# Designing a minibinder against ribosomal protein bL25

The binder covers a surface of large ribosomal subunit protein bL25 made mostly of strands and loops, where hydrophobic patches lie among charged side chains and exposed backbone. It is a 92-residue minibinder that meets this surface with three helices.

Target sequence: MKSIAISGSPRENVGKRDAKELRYEGKVPAVLYGGDTQTHFAVSAADLKPVIYTPEVHFIDLEVAGVKSQAIIQDTQFHPVTDQLLHVDFLLLNESKPITMEIPVLLTGTSPGVKTGGKLVQKLRKLRVKGLPKDHLDNVEVSIETLEVGKSVKVSEITLPNLTITNAPEDTIVSVTTSRALRQAEQEAAASGKK

Starting binder sequence: GLKERVEKTKQEVKDLGEEVKKSGKGSLMDMQFVFMFKMMLKELMKEAKEKKDKELIMRLMMLLKRIEMIKMELMPQQRRMRRMRRMMGMPH

Predicted structure:
Amino acid sequence: MKSIAISGSPRENVGKRDAKELRYEGKVPAVLYGGDTQTHFAVSAADLKPVIYTPEVHFIDLEVAGVKSQAIIQDTQFHPVTDQLLHVDFLLLNESKPITMEIPVLLTGTSPGVKTGGKLVQKLRKLRVKGLPKDHLDNVEVSIETLEVGKSVKVSEITLPNLTITNAPEDTIVSVTTSRALRQAEQEAAASGKK
Amino acid sequence: GLKERVEKTKQEVKDLGEEVKKSGKGSLMDMQFVFMFKMMLKELMKEAKEKKDKELIMRLMMLLKRIEMIKMELMPQQRRMRRMRRMMGMPH
Repeated sequence: MKSIAISGSPRENVGKRDAKELRYEGKVPAVLYGGDTQTHFAVSAADLKPVIYTPEVHFIDLEVAGVKSQAIIQDTQFHPVTDQLLHVDFLLLNESKPITMEIPVLLTGTSPGVKTGGKLVQKLRKLRVKGLPKDHLDNVEVSIETLEVGKSVKVSEITLPNLTITNAPEDTIVSVTTSRALRQAEQEAAASGKK
Repeated sequence: GLKERVEKTKQEVKDLGEEVKKSGKGSLMDMQFVFMFKMMLKELMKEAKEKKDKELIMRLMMLLKRIEMIKMELMPQQRRMRRMRRMMGMPH
């Protein structure tokens, strides 16, 4: 799992007025939870951009007041109109405790069905994966090299070492479907008796 | 090319919308995809305007509206979580 180092400054005052002042300074209020206590801190919005405005997953090497920990971003709050990031929740990682993360799907290879005019349709962009922090992956690779028109890759077909996919096993990750143009060509060939 | 990138992004926005409706739950990853696609669409819009391609500009305007609709579908869940935090005395 890729990690990014982020530093935060501790907050002594956690009121609504303090949160508004932090956002004026270009900082975002945040909380670290999942341990014995909750830690409230502020983080530069610029430092959060690489881990928030990306479909990639990261562990966060977090440092607040000299205390180092490893966390994941569990939740965010955005302003519905301005898209301003208002708050971030960090969940403390424990090496002995399994966590569930949403891991992006990376399609690999070239589909023969697409080469023959089929349409590639990705139904799941991410998979819900449970396991220990040390076992987690940056991406779940899904090969499309065997996908012909009318075929799909289901969740049940993916096996990950020491990790469990918690999506429904019958769910489709990616498929190749017939296109309108391909169906017309097949119908015209069948009508002419050539096929 | 620019047209192919627009078509690829159109399909990805469509698939995201379907995935969000299927799950019935908003997630951090869903919002990350929304904002990533918004940034990609804005960059494509800039390129389309530089080329003065009116057709692509209209397509991109429709896609930006579509991604906003997906964002709004996710926002009710985030509002519920923010409301719960306020009821529990946590800062927002």

Every structure and every change in binding described here comes from computation, not measurement. Each variant is built on and compared with the reference, the best design so far, which is initially the starting binder. Substitutions are always in the binder, and target residues are labelled as such.

## 1. K38A

Q: K38, in helix 2, forms a salt bridge with target D83. Would swapping the reference for the K38A variant improve our hit?

A: No, a large setback is predicted. The variant has no reliable placement on the target, probably because alanine can neither reach the aspartate nor balance its charge.

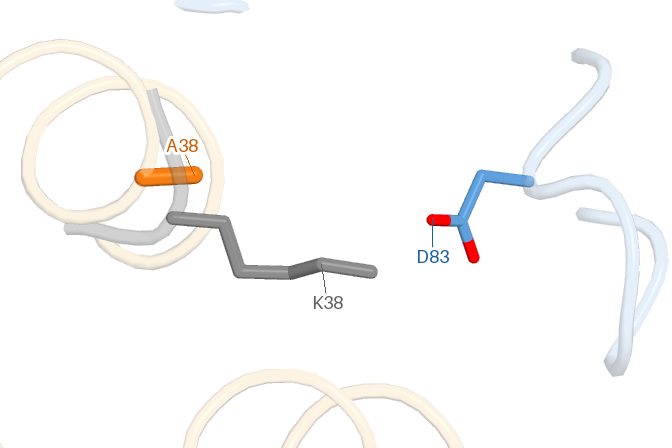
K38A overlaid on the reference pose near target D83, with the old side chain gray, the new one orange and target residues blue. Dashes in these pictures mark polar contacts in a single prediction; only those that persist from model to model count as bonds in the text.

## 2. E12M+M29W

Q: E12, in helix 1, contacts target R125, while M29, in helix 2, rests against target P55, E102 and K126. In the model, does E12M+M29W tighten or loosen the complex?

A: It loosens the modelled complex greatly, leaving the binder's position uncertain. Tryptophan may be too bulky here, but either substitution could be responsible.

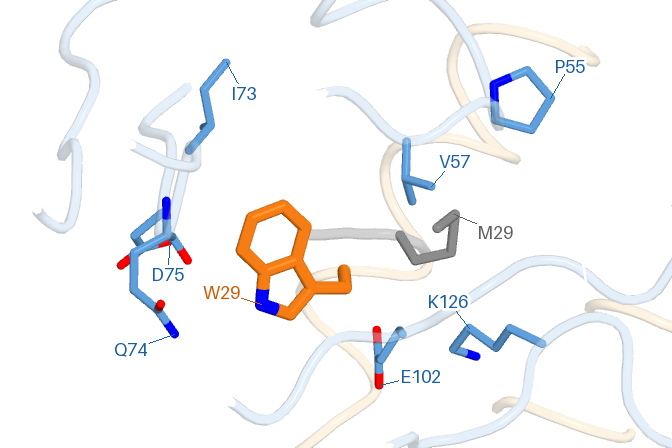
M29W overlaid on the reference pose near target P55, E102 and K126.

## 3. E19D

Q: E19, in helix 1, touches target L124, hydrogen-bonds to the target R125 backbone and pairs with target K126. Is the interaction likely to be reinforced by E19D?

A: No, it is predicted to be badly undermined. D19 only grazes target K123 and R125. Aspartate keeps the charge but is one carbon shorter, so reach appears to matter.

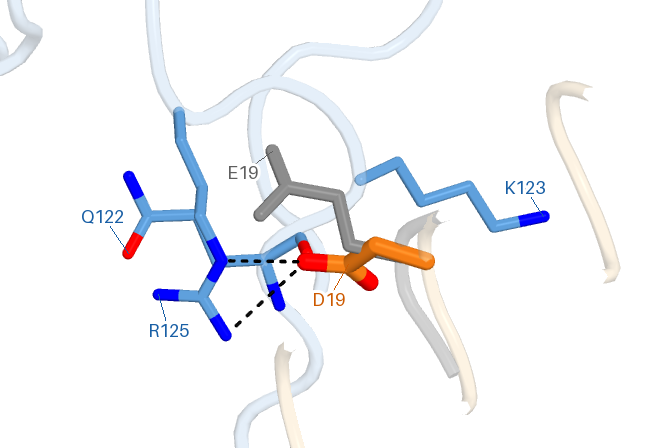
E19D near target Q122, K123 and R125, with the reference overlaid on the new pose.

## 4. Q32T

Q: Q32, in helix 2, hydrogen-bonds to the target backbone at V51, I52 and T54. Does binding get worse or better with Q32T?

A: Much worse, by prediction. T32 keeps the bond to target I52 and lies against target Y53, T54 and P55. Short, branched threonine probably cannot span the backbone groups that glutamine's amide reaches.

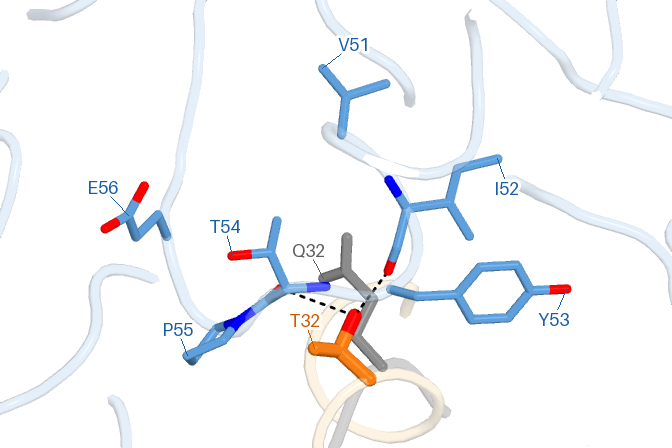
Q32T beside the target stretch from V51 to E56.

## 5. D15Y+M29Y

Q: D15, in helix 1, touches target Q122 and pairs with target R125, while M29 meets target P55, E102 and K126. Is D15Y+M29Y worse at binding than the reference?

A: Yes, far worse in the model, which finds no dependable arrangement. A lost salt bridge or crowding by the rigid rings could each contribute.

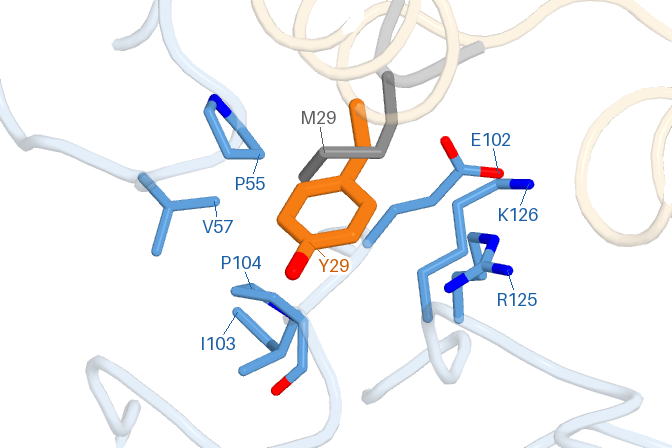
M29Y overlaid on the reference pose near target P55, E102, P104 and K126.

## 6. S27N+Q78Y

Q: Loop residue S27 hydrogen-bonds to target E102, and Q78, in helix 3, to the target T76 backbone. Would adopting S27N+Q78Y improve our hit?

A: No, a major setback is expected, and the complex is poorly defined. Both side chains grow and may no longer fit, though their effects cannot be separated.

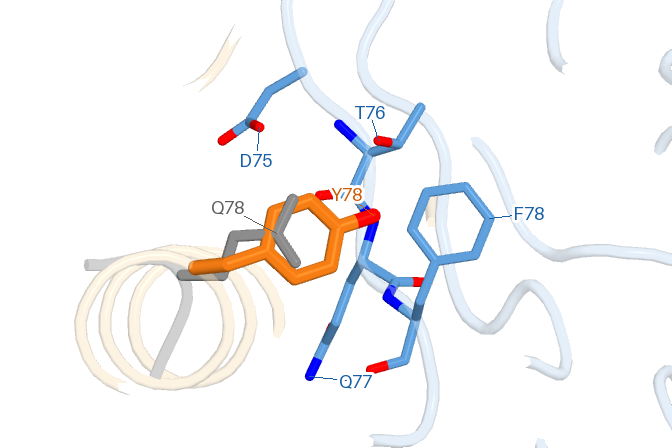
Q78Y overlaid on the reference pose beside target D75, T76, Q77 and F78.

## 7. F33D+K71F

Q: F33, in helix 2, leans on target P55 and R125. K71, in helix 3, bonds to the target P80 backbone and pairs with target D83. Does F33D+K71F tighten or loosen the modelled complex?

A: It loosens it severely, and no convincing placement is predicted. Putting charge at a packing site and a nonpolar ring at a charged site plausibly mismatches both.

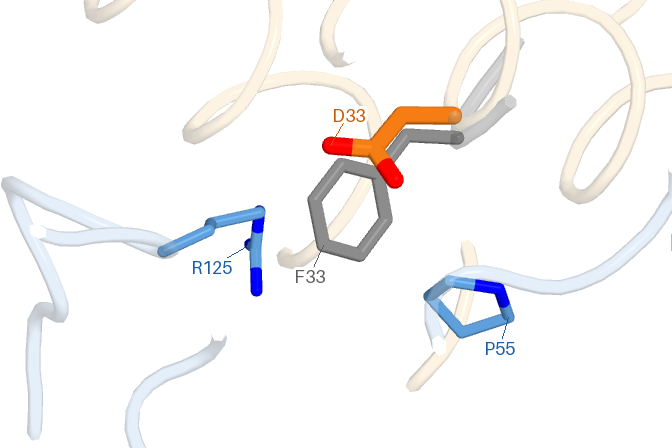
F33D overlaid on the reference pose near target P55 and R125.

## 8. K71V

Q: K71 links the target's P80 backbone and D83 side chain. Is K71V likely to reinforce the interaction?

A: No, the prediction is that it undermines it. V71 still sits against target P80, but the hydrogen bond and salt bridge are gone. Nonpolar contact apparently cannot replace lysine's charged tip.

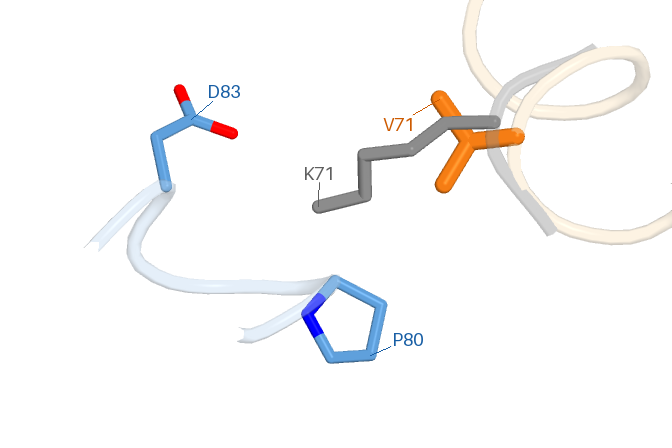
K71V beside target P80 and D83.

## 9. M29Q+D30A

Q: M29 covers target P55, E102 and K126, and its neighbour D30 forms a salt bridge with that same lysine. Can you tell whether binding gets worse or better with M29Q+D30A?

A: Far worse, the model suggests. Q29 loses target P55, and A30 makes no lasting contact. The binder shifts, and its E19 lets go of target L124, R125 and K126. Losing the acidic partners of target K126 may explain much of the drop, but neither substitution is tested alone.

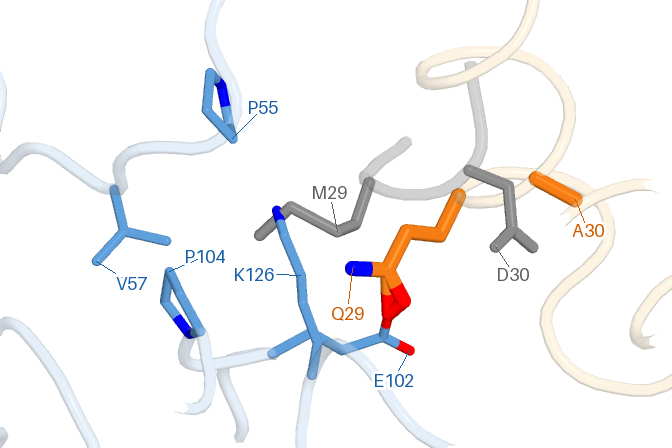
M29Q+D30A near target P55, E102 and K126.

## 10. F37A

Q: F37, in helix 2, only brushes target R125. Is the F37A variant worse at binding than the reference?

A: Yes, it is predicted to be much worse, with no clear docking position. So light a contact does not explain the loss. The ring may support the binder's own fold.

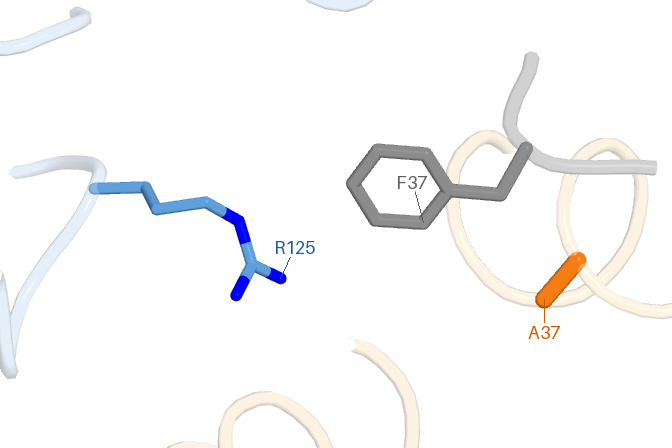
F37A beside target R125.

## 11. Q11E+D15E

Q: In helix 1, Q11 hydrogen-bonds to target K119, and D15 contacts target Q122 and R125. Would trading the reference for Q11E+D15E improve our hit?

A: No, the computed setback is large, and the binder cannot be placed reliably. Acids look suitable beside these basic residues, so side-chain length or repulsion within the already acidic helix may be the problem.

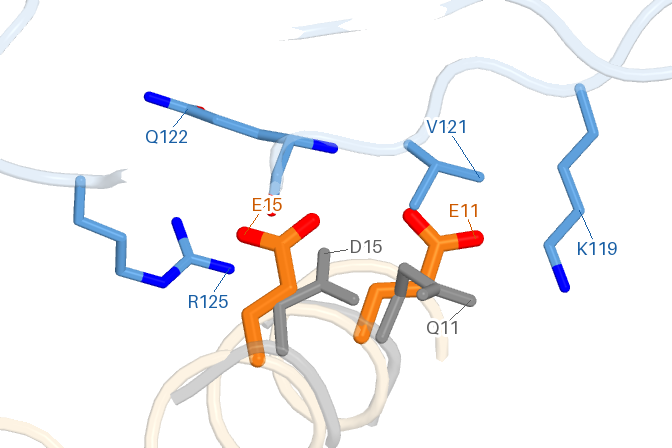
Q11E+D15E overlaid on the reference pose near target K119, V121, Q122 and R125.

## 12. M36E

Q: M36, in helix 2, rests on target P55. In the model, does M36E tighten or loosen the complex?

A: It loosens the modelled complex sharply, and no trustworthy arrangement remains. Glutamate would probably have to shed water against a proline ring that offers its charge nothing in return.

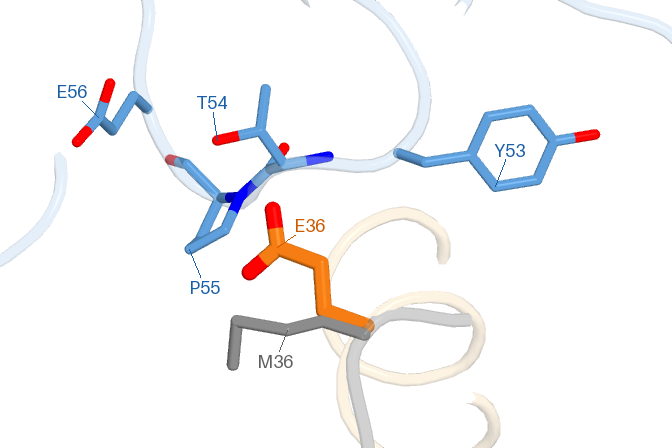
M36E overlaid on the reference pose beside target Y53, T54, P55 and E56.

## 13. M29D

Q: M29 lies among target P55, E102 and K126. Is the interaction likely to be reinforced by M29D?

A: No, it is expected to be heavily undermined, with the binding geometry unresolved. Aspartate gives up methionine's nonpolar reach and may repel target E102. This lone substitution shows that position 29 is sensitive in itself.

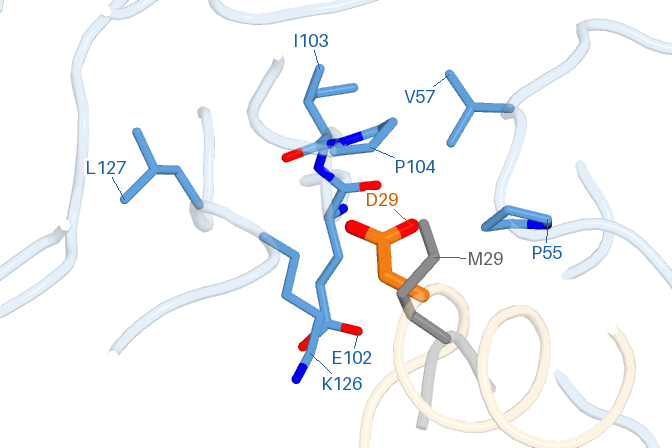
M29D overlaid on the reference pose near target P55, E102, P104 and K126.

## 14. F35P+R85M

Q: F35, in helix 2, nestles against target Y53, F78 and D83, while R85, in helix 3, pairs with target D75 and D89. Does F35P+R85M make binding worse or better?

A: Much worse, according to the prediction, which settles on no credible complex. Proline probably distorts the helix as well as removing the ring, and methionine cannot form salt bridges. Either could dominate.

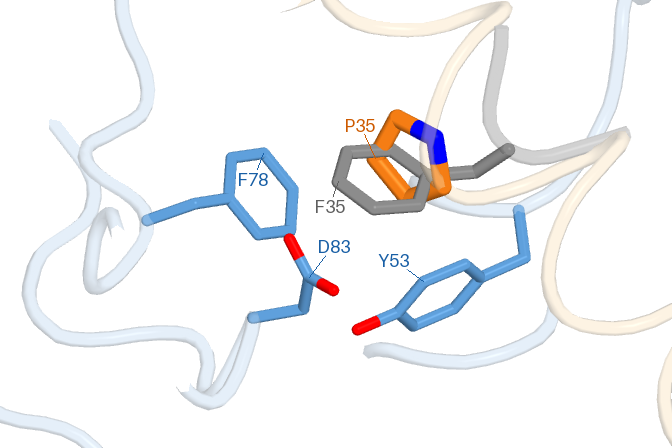
F35P beside target Y53, F78 and D83.

## 15. H92Q

Q: H92 ends the binder's tail and makes only glancing contact with target R23, Q77 and L86. Is H92Q worse at binding than the reference?

A: No, it is predicted to be far better, and it becomes the reference. Q92 merely skims target Y33, which does not explain the gain. Elsewhere, binder D15 gains a hydrogen bond to the target Q122 backbone, M29 reaches target P104 and Q32 meets target P55, while Q78 loses its bond to target T76. The benefit may be indirect.

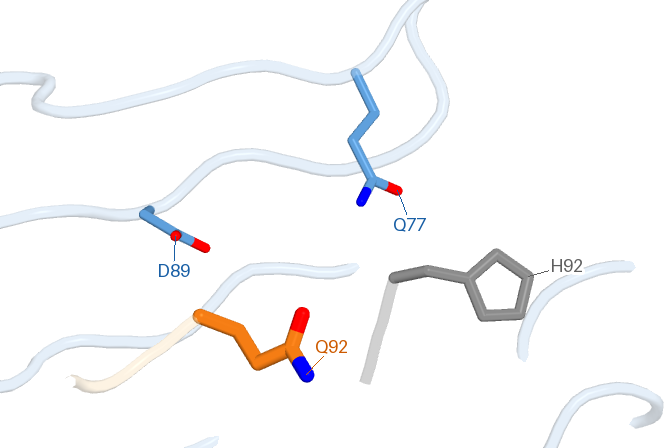
H92Q near target Q77 and D89, with the earlier binder overlaid on the new pose.

## 16. L60V+Q92H

Q: L60, in helix 3, has no persistent target contact, and Q92 lightly touches target Y33. Would swapping the reference for L60V+Q92H improve our hit?

A: No, a large setback is predicted, so L60 and Q92 stay. Neither new residue holds onto the target. Binder Q78 bonds to target T76 again, but D15 loses its bond to target Q122 and M29 leaves target P104. Restoring histidine plausibly undoes the previous gain, though valine may also weaken the helix.

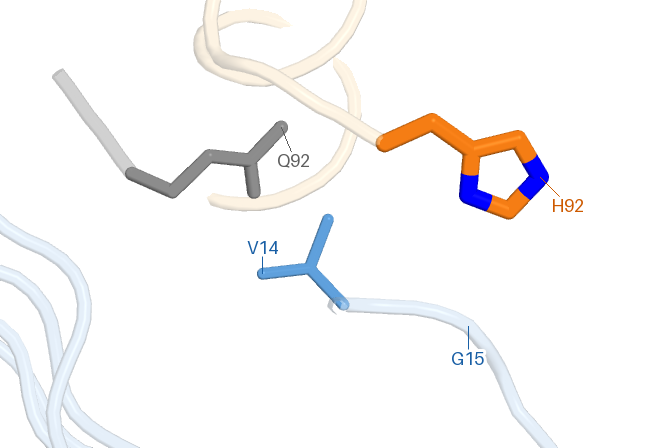
Q92H near target V14 and G15, with the reference overlaid on the new pose.

## 17. L28F+Q78M

Q: L28, in helix 2, sits against target I73 and T76, while Q78 has no stable target contact in this reference. In the model, does L28F+Q78M tighten or loosen the complex?

A: It tightens the modelled complex, and both substitutions are kept. F28 retains leucine's contacts and adds target I52 and F78, whereas M78 only grazes target D75 and T76. Binder M29 loses target P55, and Q32 its bond to target I52. The larger ring may fill the hydrophobic patch better, but its contribution is not isolated.

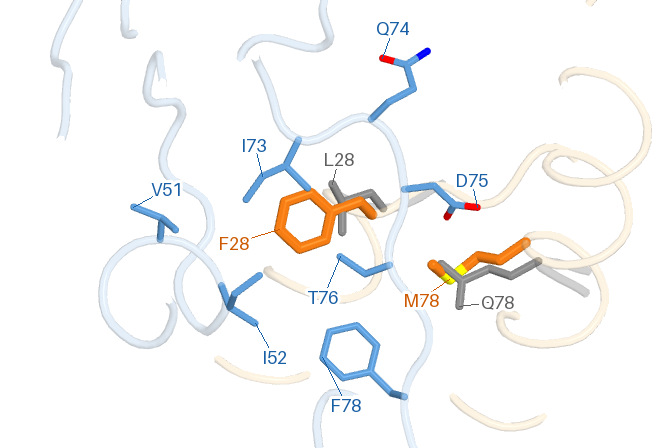
L28F+Q78M near target I52, I73, D75, T76 and F78.

## What this target wants from a binder

The best design overall is L28F+Q78M+H92Q, predicted to bind far better than the start.

Final binder sequence: GLKERVEKTKQEVKDLGEEVKKSGKGSFMDMQFVFMFKMMLKELMKEAKEKKDKELIMRLMMLLKRIEMIKMELMPQMRRMRRMRRMMGMPQ

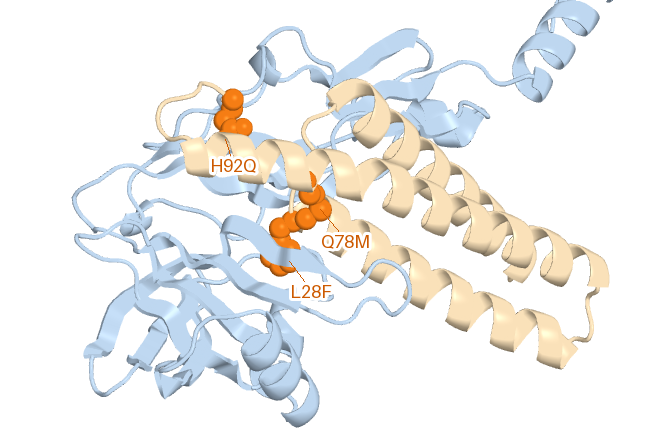
The final complex, with the target pale blue, the binder pale orange and the side chains that differ from the start as orange spheres.

The predictions favor a hydrophobic face on helix 2. Binder F28, M31 and F35 gather around target F78, F33 and M36 cover target P55, and F37 lies against target R125. Flexible methionine suits binder position 29, and glutamine at 32 supplies an amide that reaches the target backbone.

Around that face, they favor complementary charges with enough reach: binder E19 and D30 for target K126, and binder K38 and K71 for target D83. Binder R82 and R85 also pair with target D75, though neither is tested alone. At the tail, glutamine is preferred to histidine, for reasons the contacts leave unclear.

The predictions argue against shortening the side chains at binder positions 19, 32, 38 and 71, placing acids at 29 or 36, and trimming a ring such as F37 just because its contact looks slight.